Client: The residue that stands out at this site is a tryptophan on a helix, with leucines and a phenylalanine close by. The target is a DUF1330 domain-containing protein from Pseudomonadota, and the binder is an antibody Fv.
Target sequence: MTDRYILVNGKVKPEPDLLKWTAWFEAADRQVARTTCGEYVVSTVFLGEDHSFGEGPPLIFETMVFPLGEWNQQDMNRYSTLEQAKAGHADMVKNWTGGKS
Starting binder, VH and VL: VH: QVQLVESGGVVVQPGGSLRLSCAASGFTFSEAIMHWVRQAPGKGLEWVSLIDPRGDEIHYSDSVKGRFTISRDNSKNSLYLQMNSLRTEDTALYYCAKLEPGRYPYDPTLAWGQGTLVTVSS VL: QSVLTQPPSASGTPGQRVTISCSGSSAWDVRMPINWYQHLPGTAPKLLIYSNDKRPSGVPDRFSGSKSGTSASLAISGLQSEDEADYYCAAGVSSILVVFGGGTKLTVL

Modelled complex:
Amino acid sequence: MTDRYILVNGKVKPEPDLLKWTAWFEAADRQVARTTCGEYVVSTVFLGEDHSFGEGPPLIFETMVFPLGEWNQQDMNRYSTLEQAKAGHADMVKNWTGGKS
Amino acid sequence: QVQLVESGGVVVQPGGSLRLSCAASGFTFSEAIMHWVRQAPGKGLEWVSLIDPRGDEIHYSDSVKGRFTISRDNSKNSLYLQMNSLRTEDTALYYCAKLEPGRYPYDPTLAWGQGTLVTVSS
Amino acid sequence: QSVLTQPPSASGTPGQRVTISCSGSSAWDVRMPINWYQHLPGTAPKLLIYSNDKRPSGVPDRFSGSKSGTSASLAISGLQSEDEADYYCAAGVSSILVVFGGGTKLTVL
């Protein structure tokens, strides 16, 4: 079973109804942060699905780095909470502001 | 190569029942997420239902929930759609489809059968 | 109120280049690649473009896709009469569910 979640006032809440989840997912502001670092974008979003598939907290937030105007992933991290995602975004920006890794 | 062959579409009266079948070959059926998608005359594609490989995760569109039942028999490489309490708006070409997982979770595509026509009319 | 909005129709003459647009919501980013399906009446829908701009084997290179921000486009160059079909953009909104645009009926004049 794929575990799905929504954000309500910054809190992660389960939503097992696929159609309700999809409607929320399509309409919601899922962007946590977006920062342009020279030729790259650092983008952090709420994924809405658990990507862990194992024991432990769900991995439902993701930071991704890709070239400005392109679709190629350069770097990626995942997190379980909004607070972790905000901190992870800042760390990724720091790493990519200092140049390519 | 993926092959999907739907069957069982006929003309039925409103309130009737019908079971559609889809025979699969060319891939490991027991590992695939399967869908039913339909197209009513003059309308676009409408997702109907999906079932995961083990039958543990099953979902329906609101338009069919409570009336249609998706099922699978992995030993026969077959997908089914039991349609009860049929309505005229269920008239459509019904497609069996295999989910092709993408490189990333948000990039799936579908591989399709040829469809089987269900006509619900009095 | 679909996430994916397409014009209901498009037209062109043989040899022309035609584009079909697909617009998504502002929450849509690089993580939601667009796929395109060609649907000829009476046949299976055919995957034409995946991952925004990639063609499956057997799809002619006169079909091309692109995506910029929340907007995607299917282009058909050298338009031919057999290109008259319905065209759907689609996206995965989860690992298991694909959603479709409303479709565009392409008429070749």
């Amino acid at each position: 079973m794929t575990d799905r979640y929504i954000l309500v006032n910054g809190k992660v809440k389960p939503e097992p109804d696929l159609l309700k989840w999809t409607a929320w997912f399509e309409a919601a502001d899922r962007q946590v942060a977006r920062t342009t670092c020279g030729e790259y974008v650092v983008s952090t979003v709420f994924l809405g699905e658990d990507h862990s598939f194992g024991e432990g907290p769900p991995l439902i937030f993701e930071t991704m780095v890709f070239p400005l105007g392109e679709w190629n992933q350069q770097d990626m991290n995942r997190y379980s909470t909004l607070e972790q995602a905000k901190a992870g975004h800042a760390d990724m920006v720091k790493n990519w502001t200092g140049g390519k890794s | 190569q993926v092959q999907l062959v739907e069957s069982g579409g006929v003309v039925v009266q409103p309130g009737g029942s019908l079971r559609l079948s889809c025979a699969a070959s060319g891939f490991t059926f027991s590992e695939a997420i399967m869908h039913w998608v339909r197209q009513a005359p003059g309308k676009g594609l409408e997702w109907v239902s999906l079932i995961d490989p083990r039958g543990d995760e099953i979902h329906y569109s609101d338009s069919v929930k409570g009336r249609f039942t998706i099922s699978r028999d992995n030993s026969k490489n077959s997908l089914y759609l039991q349609m009860n309490s049929l309505r005229t708006e269920d008239t459509a070409l019904y497609y069996c489809a295999k989910l092709e997982p993408g490189r990333y979770p948000y990039d799936p595509t579908l591989a399709w059968g040829q469809g089987t026509l269900v006509t619900v009319s009095s | 109120q679909s996430v994916l909005t397409q014009p209901p129709s498009a037209s062109g003459t043989p040899g022309q280049r035609v584009t079909i647009s697909c617009s998504g919501s502002s929450a849509w980013d690089v993580r939601m690649p667009i796929n395109w399906y060609q649907h000829l009446p009476g046949t299976a829908p055919k995957l034409l473009i995946y991952s925004n701009d990639k063609r499956p084997s057997g799809v002619p290179d006169r079909f091309s896709g692109s995506k910029s921000g929340t907007s995607a486009s299917l282009a058909i160059s050298g338009l031919q009469s057999e290109d008259e079909a319905d065209y759907y953009c689609a996206a995965g909104v989860s690992s298991i569910l694909v959603v479709f645009g409303g479709g565009t009926k392409l008429t070749v004049l």

Consultant: That tryptophan is W21, and L18, L19 and F25 share its helix. R4, R34 and E62 add charge nearby. Binding has not been measured: the structures and the effects of every edit alike come out of a structure prediction model. Numbering runs sequentially along each chain. Binder residues carry a VH or VL label; unlabelled ones belong to the target.

Client: The first round pairs VH Y104->F in CDR-H3 with VL P33->D in CDR-L1. Verdict?

Consultant: Predicted neutral, so the incumbent stays. VH Y104 hydrogen-bonds to E62 and R78 and rests against E62 and M64. Phenylalanine lacks the hydroxyl, and it lies against E49 and H51 instead. VL 33 has no lasting contact either way. The tyrosine's polar contacts are probably dispensable here.

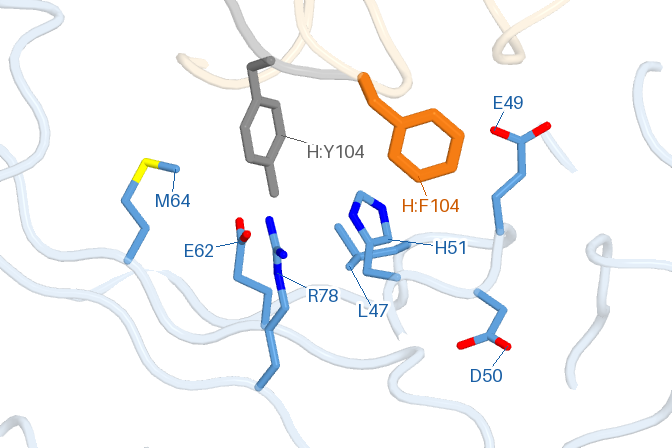
VH Y104->F, with the old side chain gray, the new one orange and target residues including E49, H51, E62 and R78 blue. Each close-up shows one of several predicted models, with close polar atoms joined by dashes; the description keeps to bonds found in a majority of the models.

Client: Now two VL edits, N52->K in CDR-L2 and S94->L in CDR-L3. Would they be a step backward?

Consultant: Yes, predicted binding worsens, and neither is kept. In the incumbent, VL N52 only grazes W71, while VL S94 sits against W21. The model settles on no reliable placement for the new side chains, so the contacts can't say which edit does the harm, or how.

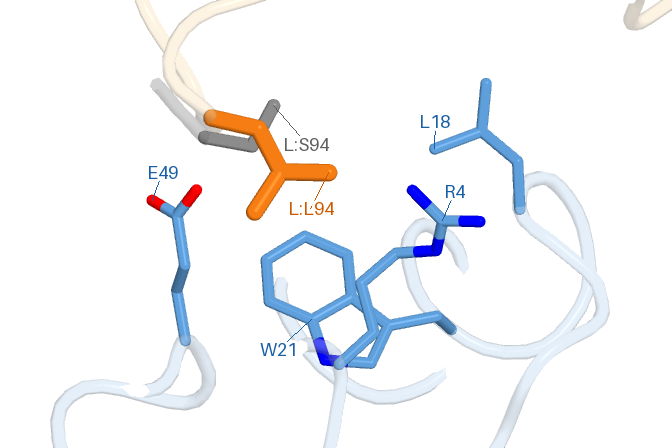
VL S94->L, shown with R4, L18, W21 and E49 of the target.

Client: Back to VH Y104, this time to G, with VL P33->I. Does the pair reduce how well the binder holds onto the target?

Consultant: No, the predicted hold is about the same, and the incumbent stands. Glycine has no side chain, so the contacts with E62, M64 and R78 all vanish. VL 33 again touches nothing steadily. The likely reading is that the tyrosine contributes little in this setting.

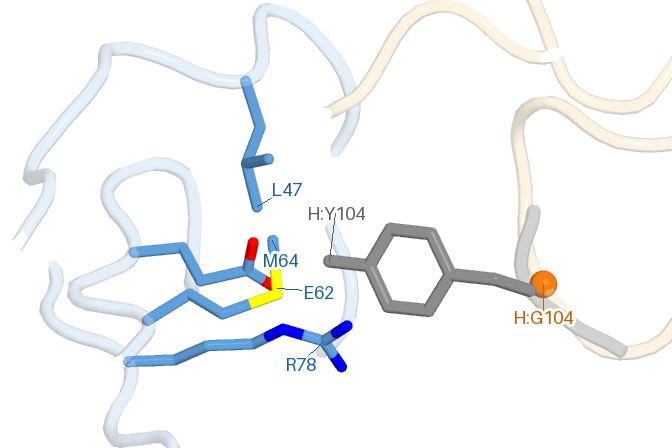
VH Y104->G, shown with L47, E62, M64 and R78 of the target.

Client: Next, VL V30->E in CDR-L1 and VL S95->F in CDR-L3. Verdict?

Consultant: Beneficial, by prediction, and both edits carry forward. VL V30 lies against F66 and W71; glutamate keeps those contacts and adds a salt bridge with R34. VL S95 offers only a backbone hydrogen bond to E49. Phenylalanine keeps it and also covers T2, E49, H51 and F53. VH Y104 loses its contacts with E62. A charge matched to R34 and a larger aromatic surface plausibly help, but the pair can't be split.

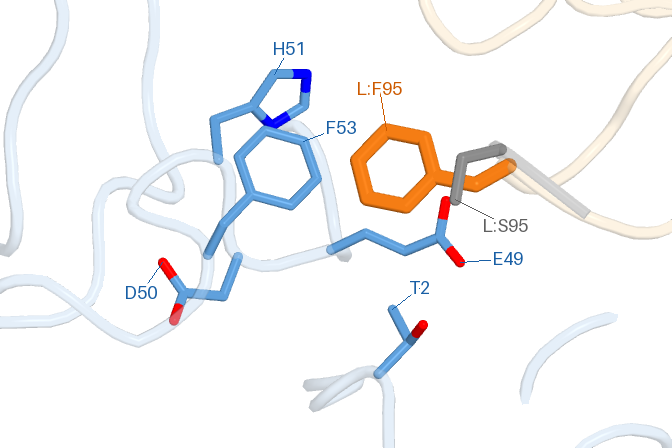
VL S95->F, shown with T2, E49, H51 and F53 of the target.

Client: On that new incumbent, VH P105->Y in CDR-H3 comes with VL M32->I in CDR-L1. Would this be a step backward?

Consultant: No, a predicted step forward, and both are kept. VH P105 touches H51; tyrosine reaches F53 as well, and neighboring VH Y104 gains W71. VL 32 meets F25 before and after. The wider aromatic contact may be the reason, though the isoleucine could share the credit.

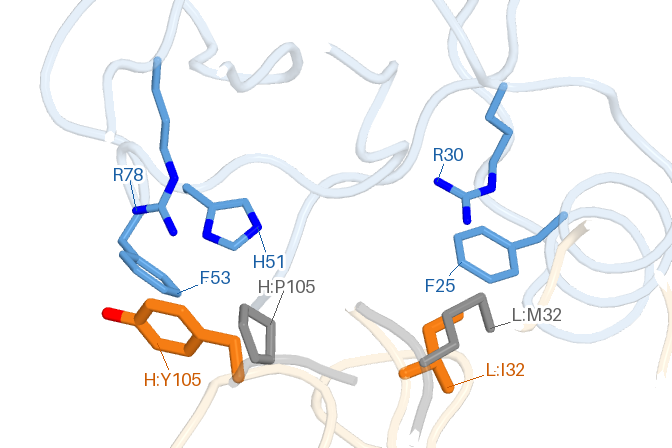
VH P105->Y and VL M32->I, shown with F25, H51 and F53 of the target.

Client: Now VH Y104->L and VL R31->Y, the latter in CDR-L1. Does this reduce the hold?

Consultant: Yes, the predicted hold drops sharply, and the incumbent stays. VL R31 forms a salt bridge with E62 and hydrogen bonds to S43 and to the backbone of both residues. Tyrosine keeps only packing, against V45, L47, E62 and M64. VH L104 finds no steady partner. Losing the positive charge beside E62 is the likelier cause, since VH 104 has tolerated other changes, but leucine itself isn't tested alone.

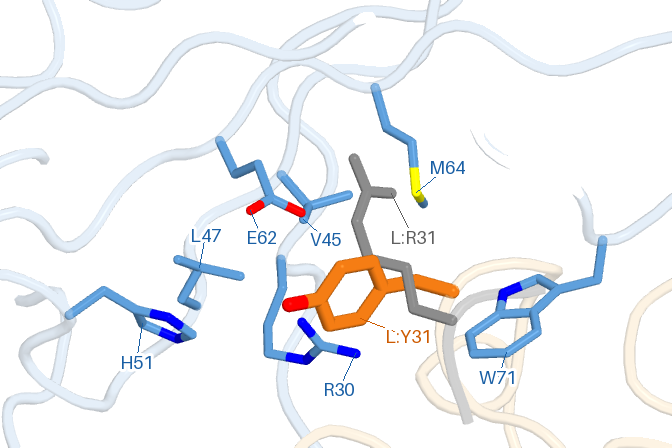
VL R31->Y, shown with V45, L47, E62, M64 and W71 of the target.

Client: Two positions go back to their starting residues: VH Y105->P and VL E30->V. Verdict?

Consultant: Detrimental, by prediction, so tyrosine and glutamate remain. VH P105 makes no steady contact where the tyrosine meets H51 and F53. VL V30 still touches F66 and W71 but gives up the salt bridge with R34. That lost charge pair may matter; the pair of edits doesn't isolate it.

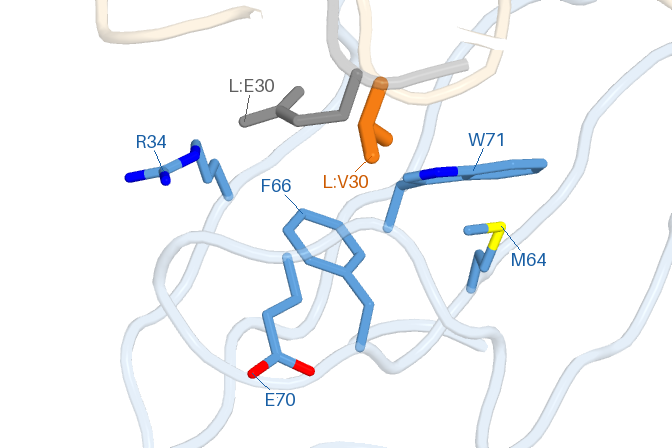
VL E30->V, shown with R34, M64, F66 and W71 of the target.

Client: A larger set: VH L50->M in CDR-H2 and VH Y105->Q, with VL F95->Y and VL L97->R in CDR-L3. Would it be a step backward?

Consultant: Yes, a large one by prediction, and nothing carries over. VH L50 only brushes L18, VH Y105 meets H51 and F53, VL F95 covers the patch from T2 to F53, and VL L97 lies against L18 and T22. None of the replacements gets a trustworthy placement. Arginine's charge beside L18 is one suspect, but four edits share the blame.

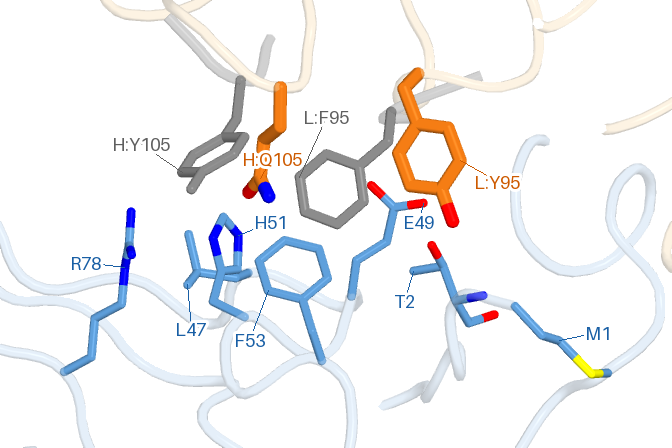
VL F95->Y and VH Y105->Q, laid onto the earlier design's pose, with T2, E49, H51 and F53 of the target.

Client: VH Y104->N and VL L97->F. Does this round reduce the hold?

Consultant: No, the predicted hold is essentially unaffected, and the incumbent stays. VH N104 drops the tyrosine's contacts with E62, M64 and W71. VL F97 keeps L18 and T22 and adds L19. Phenylalanine probably fits because this patch accepts another greasy side chain.

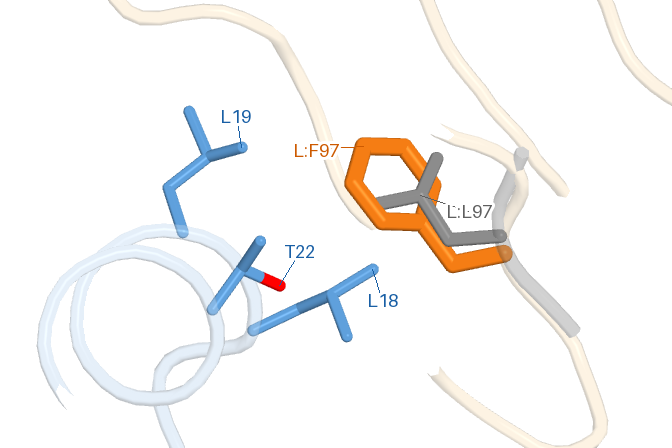
VL L97->F, shown with L18, L19 and T22 of the target.

Client: VH Y105->R and VL F95->S. Verdict?

Consultant: Neutral, by prediction, and neither is adopted. VH R105 has no steady contact, and VH Y104 leaves W71. VL S95 loses the phenylalanine's packing on T2, H51 and F53, yet keeps the backbone hydrogen bond to E49 and adds another bond to that residue. The extra polar contact may compensate for the lost aromatic surface.

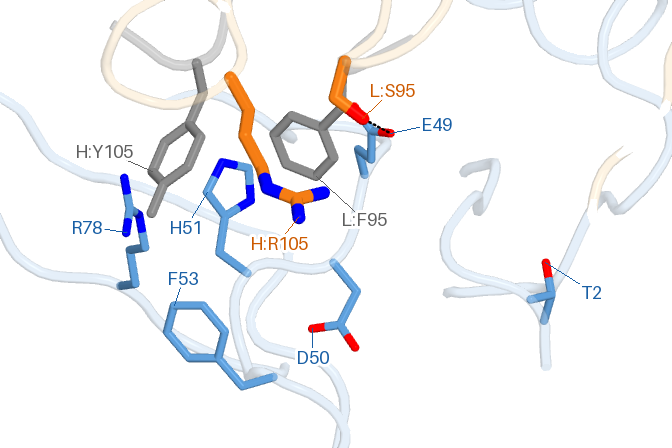
VL F95->S and VH Y105->R, shown with T2, E49, H51 and F53 of the target.

Client: VH Y105->H, with VL V99->M at the end of CDR-L3. Would this be a step backward?

Consultant: No, more like standing still, by prediction; the incumbent holds. VH H105 trades H51 and F53 for M64. VL V99 only skims E26, whereas methionine reaches T22. Perhaps the longer side chain's new contact offsets a loss elsewhere, but the round can't show that.

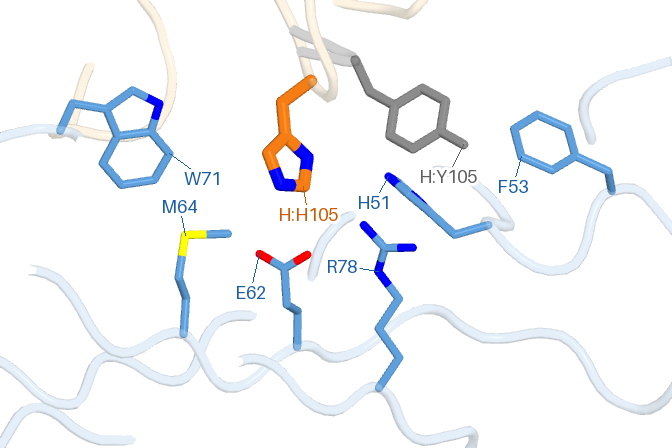
VH Y105->H, shown with H51, F53, M64 and W71 of the target.

Client: Four edits: VH H59->G in CDR-H2, plus VL E30->D, R31->Q and S94->R. Do they reduce the hold?

Consultant: Yes, the predicted hold is far weaker, and all four are dropped. The whole pose shifts. VH G59 hardly reaches L18, which the histidine covers. VL D30 keeps the R34 salt bridge and gains a hydrogen bond to S43. VL Q31 keeps its bonds to S43 but loses the salt bridge with E62. VL R94 leaves W21 for F25, E49 and H51, while VL F95 loses its backbone bond to E49. Glutamine's missing charge is a reasonable suspect, not an isolated one.

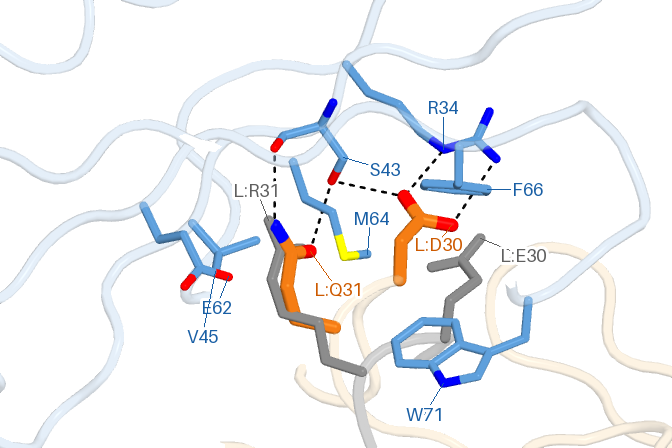
VL R31->Q and VL E30->D, shown with R34, S43, E62 and F66 of the target.

Client: VH Y106->H in CDR-H3 and VL F95->I. Verdict?

Consultant: Detrimental, by prediction, so the incumbent stays. VH Y106 lies on L47; histidine turns up against F25. VL I95 keeps T2 and the backbone bond to E49 but loses H51 and F53, and VH Y105 also leaves F53. Reduced aromatic contact may contribute, though it can't be the whole story: serine at VL 95 is neutral in its own pairing.

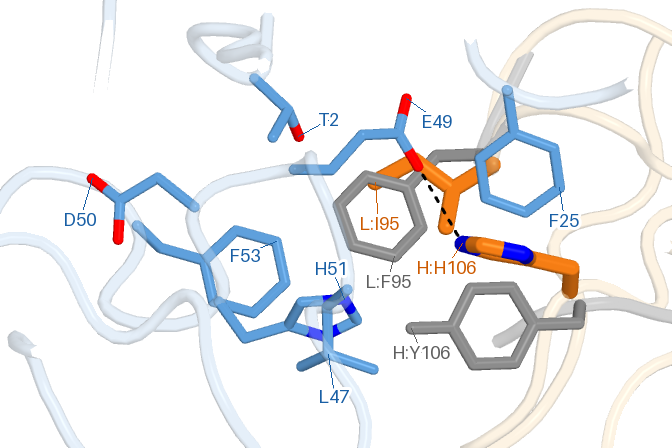
VL F95->I and VH Y106->H, shown with T2, F25, L47, H51 and F53 of the target.

Client: VH Y105->I and VL S94->A. Would these be a step backward?

Consultant: Yes, predicted binding worsens, and neither is kept. VH I105 holds H51 and gains E49 but loses F53. VL A94 stays on W21 and adds R4. VH Y104 leaves W71, and VL R31 loses a bond to the backbone of E62. These mixed changes don't clearly explain the result.

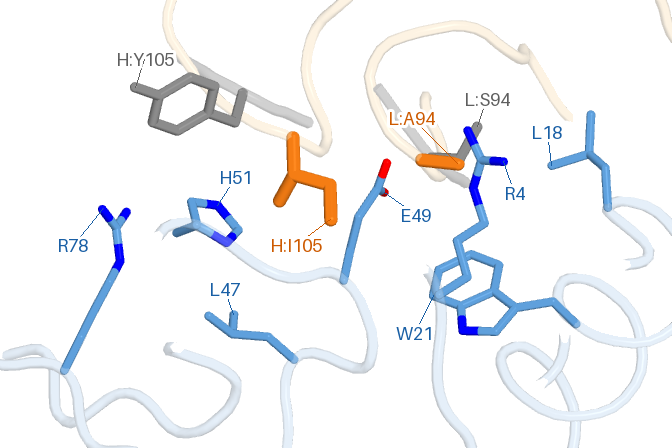
VL S94->A and VH Y105->I, shown with R4, W21, E49 and H51 of the target.

Client: Another four: VH G55->S and H59->I in CDR-H2, VH R103->D in CDR-H3, and VL D53->N in CDR-L2. Does this reduce the hold?

Consultant: No, the predicted hold becomes firmer, and all four carry forward. VH H59 touches L18; isoleucine covers L18 and L19. The other three positions have no steady contact before or after. Elsewhere, VL W28 gains F25 and VL R31 gains M64, while some other contacts go. A greasy side chain against two leucines is the plainest explanation, but the companions aren't ruled out.

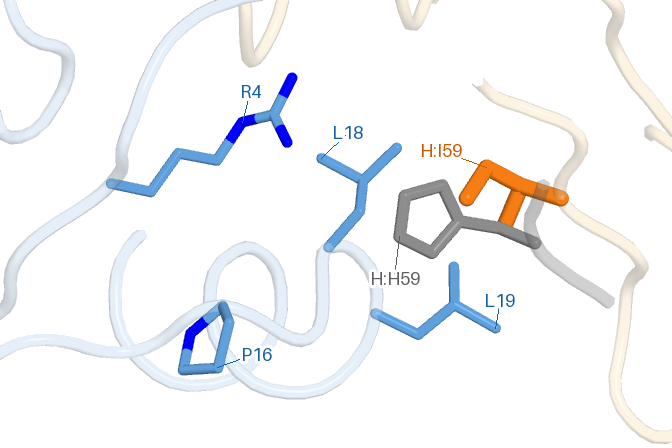
VH H59->I, shown with R4, P16, L18 and L19 of the target.

Client: On this incumbent, VH E57->T in CDR-H2 and VL R31->K. Verdict?

Consultant: Strongly detrimental, by prediction, so both original residues stay. VH E57 touches M1 and forms a salt bridge with R4; VL R31 bonds to S43 and pairs with E62. Neither replacement has a dependable placement. Threonine can't supply the charge for R4, which may hurt. Lysine does keep a positive charge, so charge alone may not be enough at VL 31.

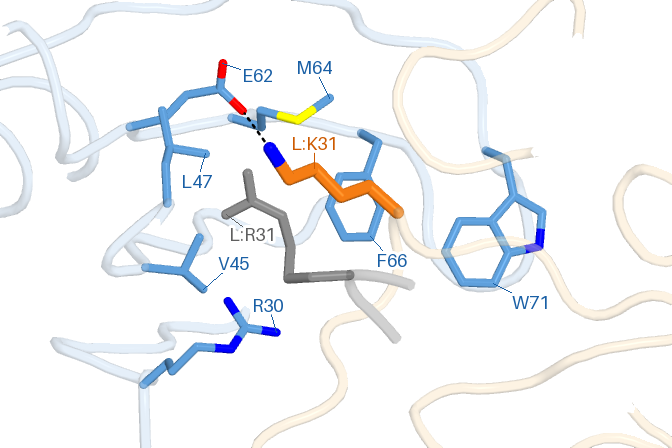
VL R31->K, shown with V45, E62, M64 and F66 of the target.

Client: VH Y105->H, with VL A27->W and P33->L in CDR-L1 and VL I96->E in CDR-L3. Would this be a step backward?

Consultant: Yes, predicted binding worsens, and the incumbent survives. VH Y105 now lies on L47, E62 and W71; histidine makes only marginal contacts. VL W27 keeps E26 and adds F25 and a backbone bond to R30. VL L33 stays on W71. VL E96 swaps L18 for a salt bridge with R4. Meanwhile VH D52 leaves M1 and VL W28 leaves F25. The new charge pair apparently doesn't repay the losses, though no single edit can be blamed.

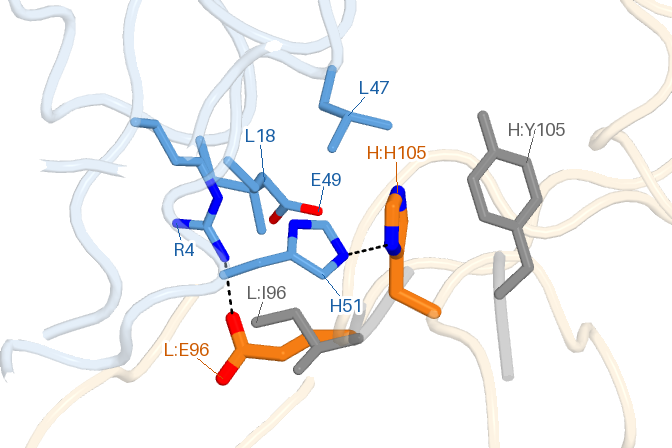
VH Y105->H and VL I96->E, with the old binder laid onto the new pose and R4, L18, L47 and H51 of the target.

Client: Which design ends up best overall?

Consultant: The incumbent with VH G55->S, H59->I, R103->D and P105->Y, and VL V30->E, M32->I, D53->N and S95->F. It is predicted to bind far better than the start.
Best design, VH and VL: VH: QVQLVESGGVVVQPGGSLRLSCAASGFTFSEAIMHWVRQAPGKGLEWVSLIDPRSDEIIYSDSVKGRFTISRDNSKNSLYLQMNSLRTEDTALYYCAKLEPGDYYYDPTLAWGQGTLVTVSS VL: QSVLTQPPSASGTPGQRVTISCSGSSAWDERIPINWYQHLPGTAPKLLIYSNNKRPSGVPDRFSGSKSGTSASLAISGLQSEDEADYYCAAGVSFILVVFGGGTKLTVL

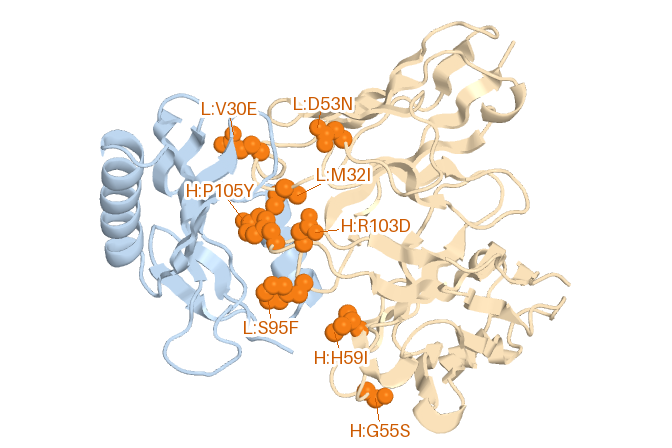
The whole final complex, target pale blue and binder pale orange, with the side chains that differ from the start as orange spheres.

Client: So what does this target want from a binder?

Consultant: Above all, the predictions favor arginine at VL 31, beside E62 and S43. Tyrosine, glutamine and lysine there all fall in sharply worse rounds, though always with companions. They also favor acids facing the target's arginines: VH E57 for R4 and VL E30 for R34.

The helix wants greasy side chains: VH I59 on L18 and L19, VL L97 on L18 and T22, and VL I32 on F25. Phenylalanine is tolerated at VL 97; arginine appears there only in a sharply worse round. Beside W21, VL S94 is best left alone, since leucine, arginine and alanine all sit in losing rounds.

Aromatics at VL 95 and VH 105 arrive with gains, but some polar replacements come out neutral, so they are favored rather than essential. VH 104 is freer still: phenylalanine, glycine and asparagine cost little. What to avoid is disturbing VL R31, or giving up greasy contact with the helix in exchange for a new charge.